Nanobody mutations against a Nibrella lipocalin

The target is a lipocalin family protein from Nibrella, possibly a single domain of it: MVTGSWQITTITASPAVTTSLGDVTDVISIYQQVVSPTCIAETQLTFSAAKRATRLSPTSCSSADKVFSWKGGTWTVKRNELVLTIDNDQPGKYFGTLTYTDVSVDGNTMTWKNRIDAGDFDNKPHVFTIKLTRIR

Starting nanobody, numbered sequentially: QVQLQESGGGLVQAGGSLRLSCAASAAIFDLFTMGWYRQAPGKERAAAAAASPGRGASAADSVKGRFTISRDNAKNTVYLQMNSLKPEDTAVYYCAAEFRVLGDIDYWGQGTQVTVSS

Nothing here is measured; all structures and outcomes are computed predictions.

1. Q: In the binder's CDR3, R100 salt-bridges target D120, L102 contacts target I8, I11, F68 and I130, and I105 touches target Y94. What follows from R to S at position 100, L to H at 102 and I to A at 105? A: Binding is predicted to diminish greatly, and no reliable pose emerges. Polar histidine may suit that hydrophobic patch poorly, though no mutation is isolated.

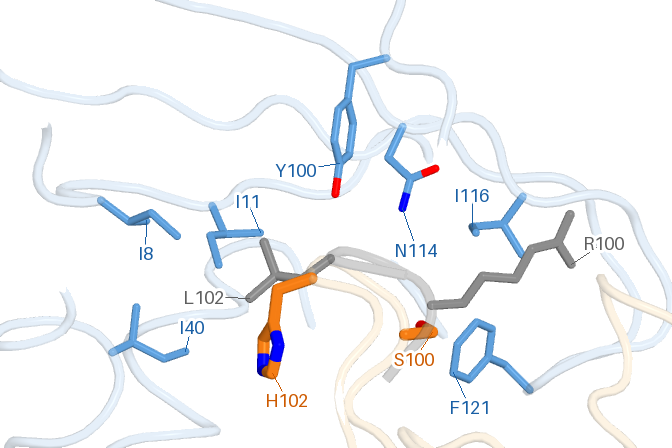
R to S at 100 and L to H at 102 (old gray, new orange), near target I8, I11 and N114 (blue). Each close-up shows one of several predicted models, with close polar atoms joined by dashes; the text counts only contacts that most of the models share.

2. Q: What about R to T at position 100 alone, replacing the partner of target D120? A: This is predicted to be neutral, so the starting design remains the incumbent. Threonine touches target I116, while binder R71 takes over the salt bridge, perhaps compensating.

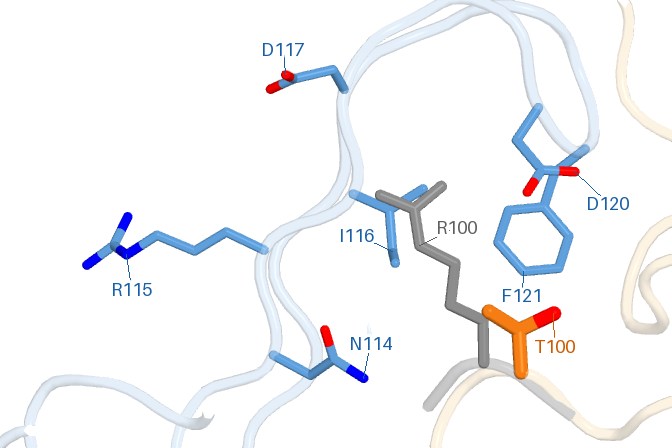
R to T at 100, near target I116 and D120.

3. Q: Binder I105 touches target Y94, and its backbone bonds to target S69. How does I to L at position 105 fare? A: It is predicted to boost binding and is kept. Leucine lies against target F68, and their backbones hydrogen-bond. Its different branching may favor this shifted pose.

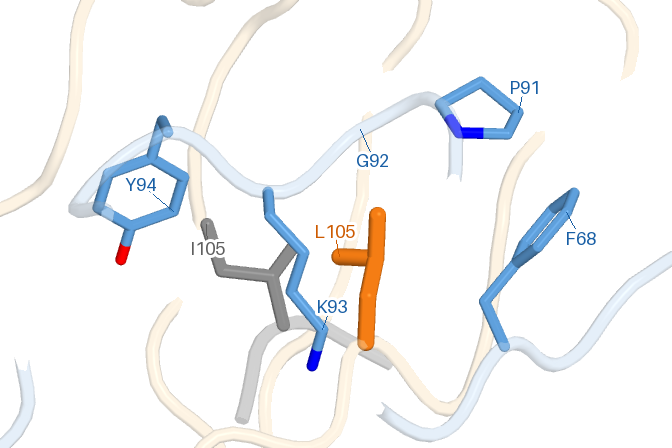
I to L at 105, near target F68 and Y94.

4. Q: Binder R55, in CDR2, grazes target F95, while binder L102 now contacts target I8 and I40. What do R to S at position 55 and L to M at 102 do? A: The candidate is predicted to bind more weakly. Serine bonds to target N123 and methionine meets target F68, but CDR1 loses packing on target Y31 and V34, possibly outweighing those gains.

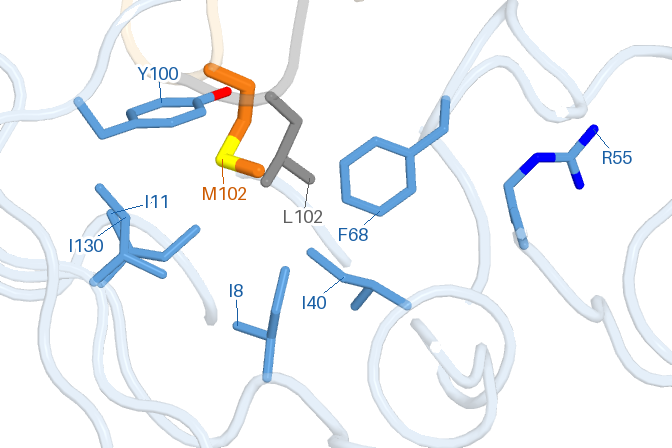
L to M at 102, near target I8, I40 and F68.

5. Q: Binder R55 and E98 (CDR3) adjoin target F95, and binder L102's backbone bonds to target W70. What of R to G at position 55, E to R at 98 and L to P at 102? A: They are predicted to be strongly deleterious, with no dependable pose. Proline may distort CDR3, though the charge changes could also matter.

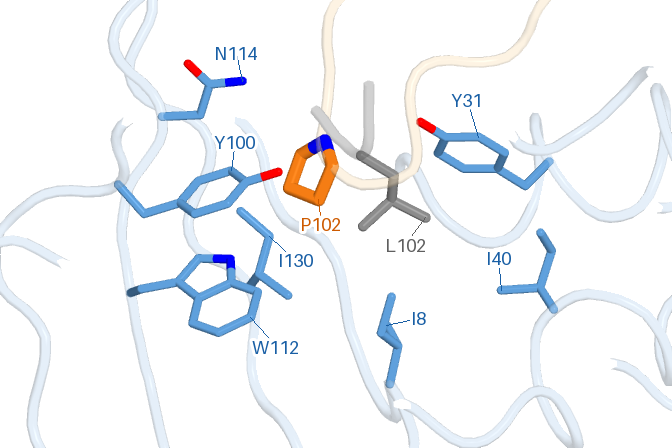
L to P at 102, near target I8, I40 and W112.

6. Q: In CDR1, D30 bonds to target S20, and F32 rests on target Y31 and V35. What happens with D to E at position 30 and F to E at 32? A: The modelled interface deteriorates. Binder E30 preserves the old bonds and E32 hydrogen-bonds to target Y31, so lost aromatic packing is a plausible cause.

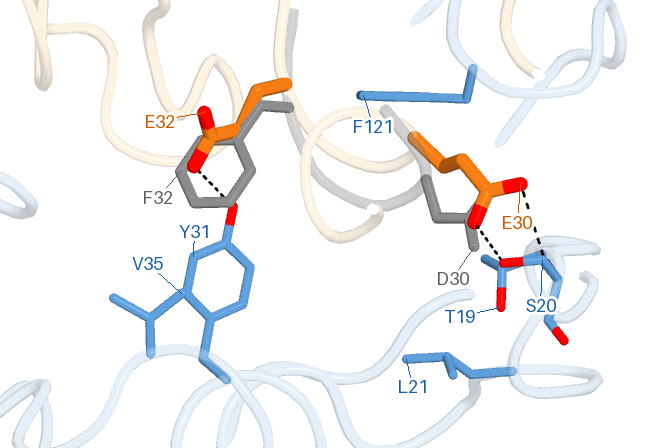
D to E at 30 and F to E at 32, near target S20, Y31 and V35.

7. Q: Binder G56, in CDR2, has no stable partner, while L102 contacts target I8 and I40. How do G to Y at position 56 and L to E at 102 fare? A: The candidate is predicted to bind far more weakly. Its pose is uncertain, but burying a charge among hydrophobic residues would probably be costly.

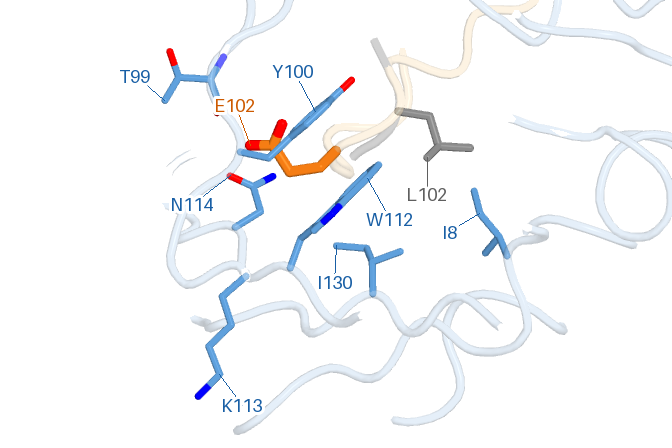
L to E at 102, near target I8, W112 and I130.

8. Q: A51 in CDR2 makes no lasting contact, and D104 in CDR3 salt-bridges target R55. What follows from A to L at position 51 and D to Q at 104? A: The pair is predicted to diminish binding. Leucine finds no partner, and glutamine touches target S69. Losing the salt bridge, or packing elsewhere as the pose shifts, may be responsible.

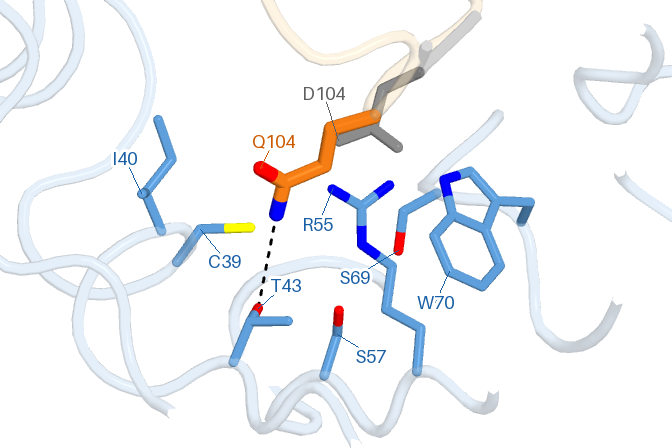
D to Q at 104, near target R55 and S69.

9. Q: Binder D30 bonds to target S20, and binder L102 touches target I8 and I40. What about D to S at position 30 and L to V at 102? A: The modelled interface improves, giving a new incumbent. Serine retains contact with target T19, while valine nestles among target I8, F68, Y100, W112 and I130. A compact hydrophobic side chain may fit better, although either mutation could contribute.

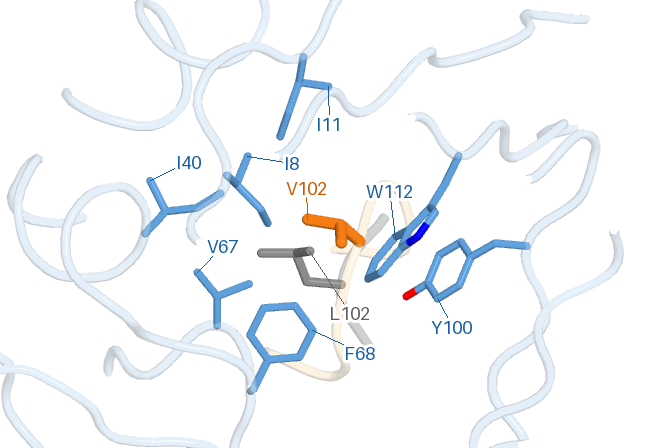
L to V at 102, near target I8, F68 and W112.

10. Q: L31 in CDR1 contacts target V27 and I30; in CDR3, V101 contacts target F128, and L105 target Y31 and V67. What comes of L to R at position 31, V to S at 101 and L to Q at 105? A: Predicted binding diminishes sharply, leaving no trustworthy pose. Making these side chains polar probably undermines their hydrophobic packing.

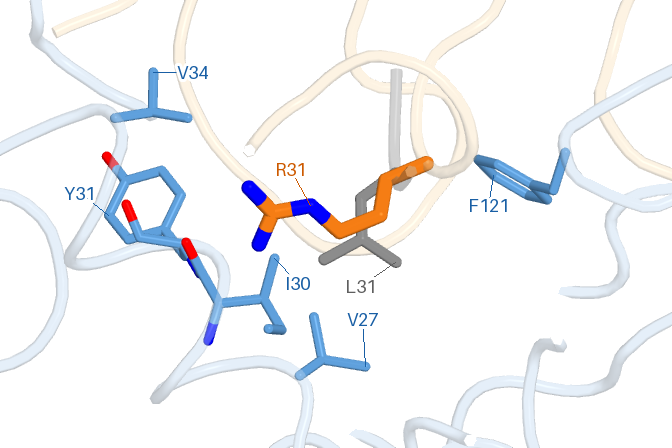
L to R at 31, overlaid on the earlier pose, near target V27 and I30.

11. Q: Binder A51 skims target D120, binder R100's backbone bonds to target N114, and binder D104 bonds to target V67 and S69. What of A to Y at position 51, R to I at 100 and D to L at 104? A: The modelled interface deteriorates greatly. Tyrosine reaches target D120, but the other new residues make only glancing contacts. The lost hydrogen bonds may have anchored CDR3.

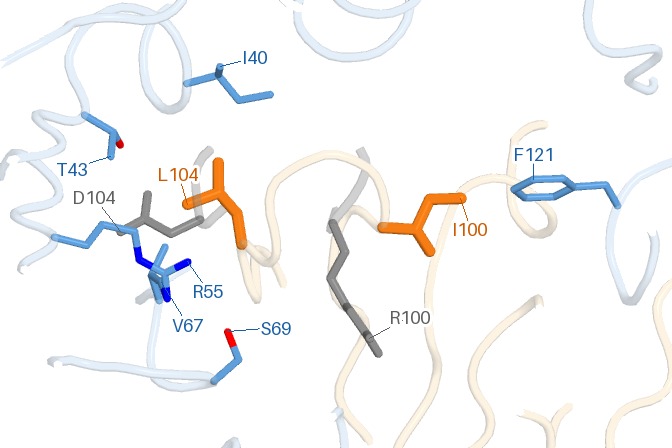
D to L at 104 and R to I at 100, near target S69 and F121, with the old binder overlaid on the new pose.

12. Q: Binder R100 bonds to target N114, binder V102 occupies the hydrophobic pocket, and binder L105 contacts target Y31 and V67. How do R to I at position 100, V to L at 102 and L to T at 105 fare? A: Together they are predicted to be deleterious. Isoleucine meets target I116, leucine returns to target I8 and I40, and threonine hardly engages. Reduced CDR3 packing is a likely cause.

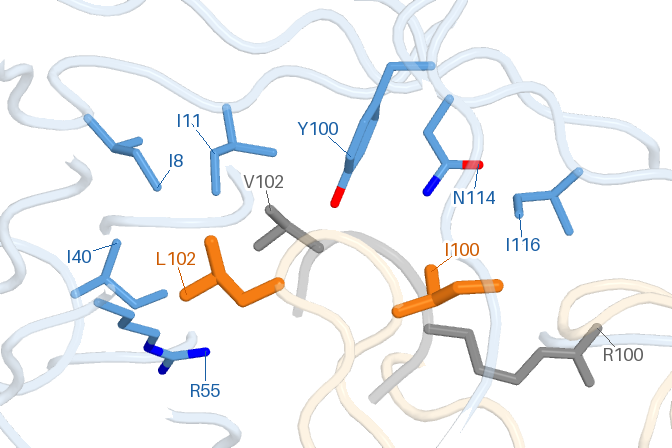
V to L at 102 and R to I at 100, near target I8, I40 and I116.

13. Q: In CDR3, G103's backbone bonds to target Y100, D106 grazes target A64, and Y107 contacts target V34 and D65. What happens with G to L at position 103, D to V at 106 and Y to F at 107? A: This candidate is predicted to bind more tightly and becomes the incumbent. Leucine reaches target I8, I40, L45, R55, F68 and W70. Valine pairs backbones with target V67, and phenylalanine covers target V34 and V67. Added hydrophobic burial probably helps, though the contributions cannot be separated.

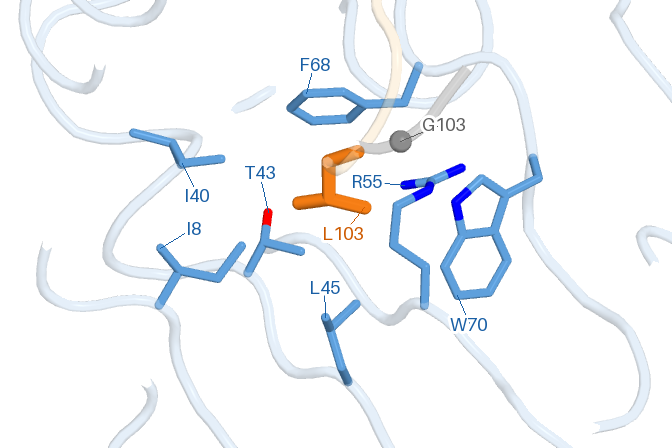
G to L at 103, near target I40, L45 and W70.

14. Q: In CDR2, the backbones of G54 and R55 bond to target F121 and N123 respectively, while binder R100 touches target Y94. What follows from G to F at position 54, R to I at 55 and R to H at 100? A: Much weaker binding is predicted. All three new residues lie by target Y94, and both CDR2 bonds vanish. The loop may need glycine's flexibility or small size.

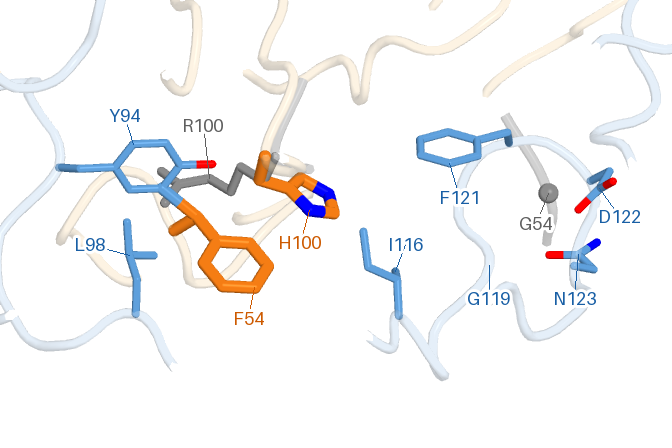
R to H at 100 and G to F at 54, near target Y94, F121 and N123.

15. Q: P53 in CDR2 rests against target F121. What does P to A at position 53 do? A: It is predicted to diminish binding. Alanine only brushes that ring, and binder R55 loses its backbone bond to target N123. Proline likely provides both packing and loop shape.

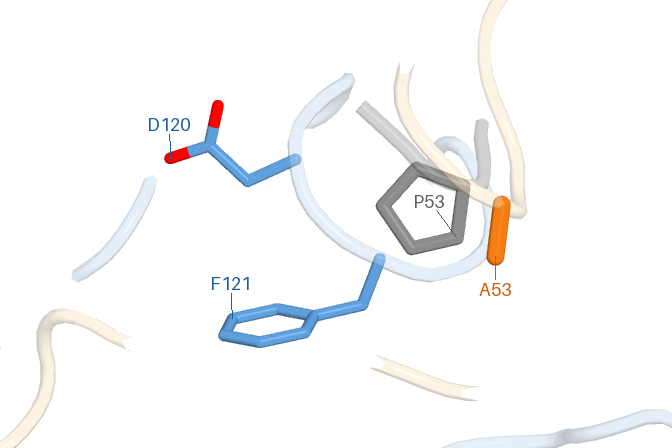
P to A at 53, near target D120 and F121.

16. Q: A27 in CDR1 skims target V34; in CDR3, V101 touches target F128 and D104's backbone bonds to target S69. What about A to V at position 27, V to I at 101 and D to N at 104? A: The set is predicted to be beneficial and is kept. Isoleucine adds packing on target I116 and F121, while contacts at the other two positions change little. Fuller packing may explain the gain, but isoleucine is not tested alone.

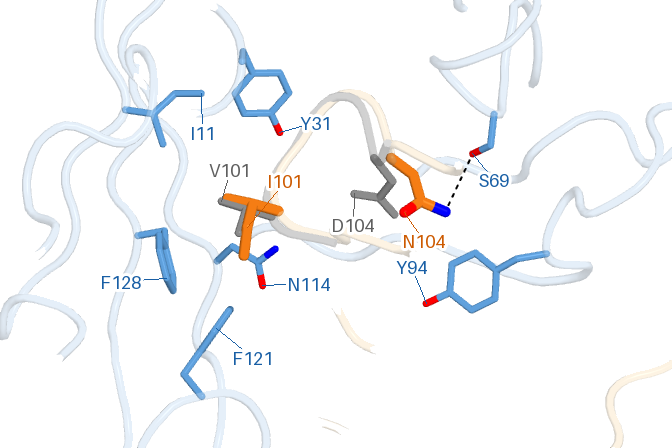
V to I at 101 and D to N at 104, near target S69, F121 and F128.

17. Q: Binder L105 sits among target Y31, V35, V67 and F68. How does L to E at position 105 fare? A: The modelled interface deteriorates. Glutamate bonds to target Y31 and salt-bridges target R55, but the pose shifts and CDR2 loses contacts with target F121. The polar gains apparently cannot repay the lost packing.

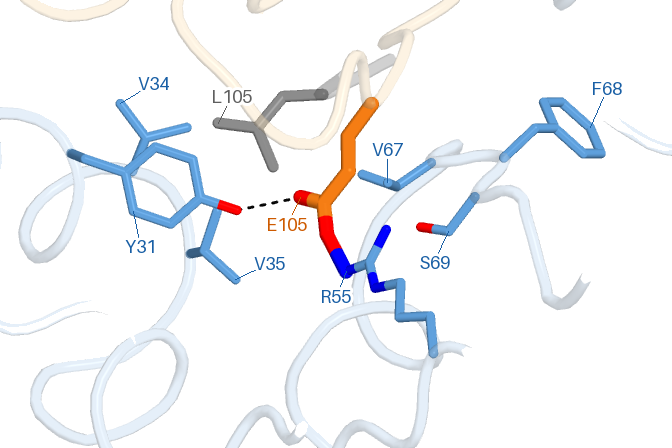
L to E at 105, near target Y31, R55 and V67.

18. Q: In CDR1, A26 touches target L21 and F32 grazes target I30 and V34; S52 in CDR2 contacts target D120. What comes of A to V at position 26, F to G at 32 and S to N at 52? A: They are predicted to be highly deleterious. Valine keeps its partner, glycine brushes target F121, and asparagine disengages. CDR2 loses backbone bonds to target G119 and F121, suggesting a displaced loop.

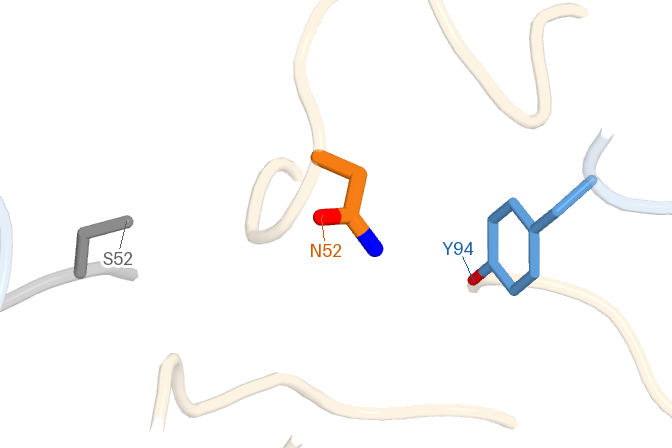
S to N at 52, near target Y94, with the old binder overlaid on the new pose.

The best design is candidate 16, which also carries the mutations of candidates 3, 9 and 13. Its interface is confidently modelled, and it is predicted to bind far more tightly than the start: QVQLQESGGGLVQAGGSLRLSCAASAVIFSLFTMGWYRQAPGKERAAAAAASPGRGASAADSVKGRFTISRDNAKNTVYLQMNSLKPEDTAVYYCAAEFRIVLNLVFWGQGTQVTVSS

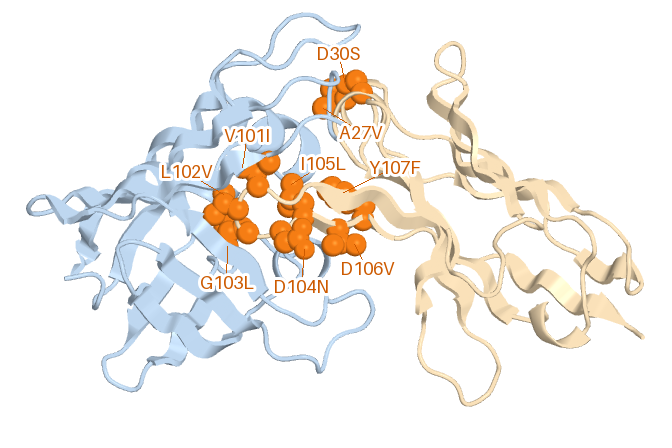
The final complex, with the target pale blue, the binder pale orange and mutated side chains as orange spheres.

Against this target, the predictions favor a hydrophobic CDR3. Binder I101 packs against target I116, F121 and F128, compact V102 against target I8, I11, W112 and I130, and L103 against target I40, L45 and W70. Binder L105 and F107 cover target Y31, V34 and V67. Binder positions 100, 104 and 106 contribute backbone hydrogen bonds, with no clear need for charge.

Around this core, the predictions favor nonpolar binder residues at 31 and 99, both against target I30 and F121, and a CDR2 that keeps small S52, rigid P53 and flexible G54 beside target D120 and F121. They argue against polar residues at binder positions 102 and 105, even when a salt bridge forms, against proline at 102, and against mutations that break CDR2's backbone pairing with the target.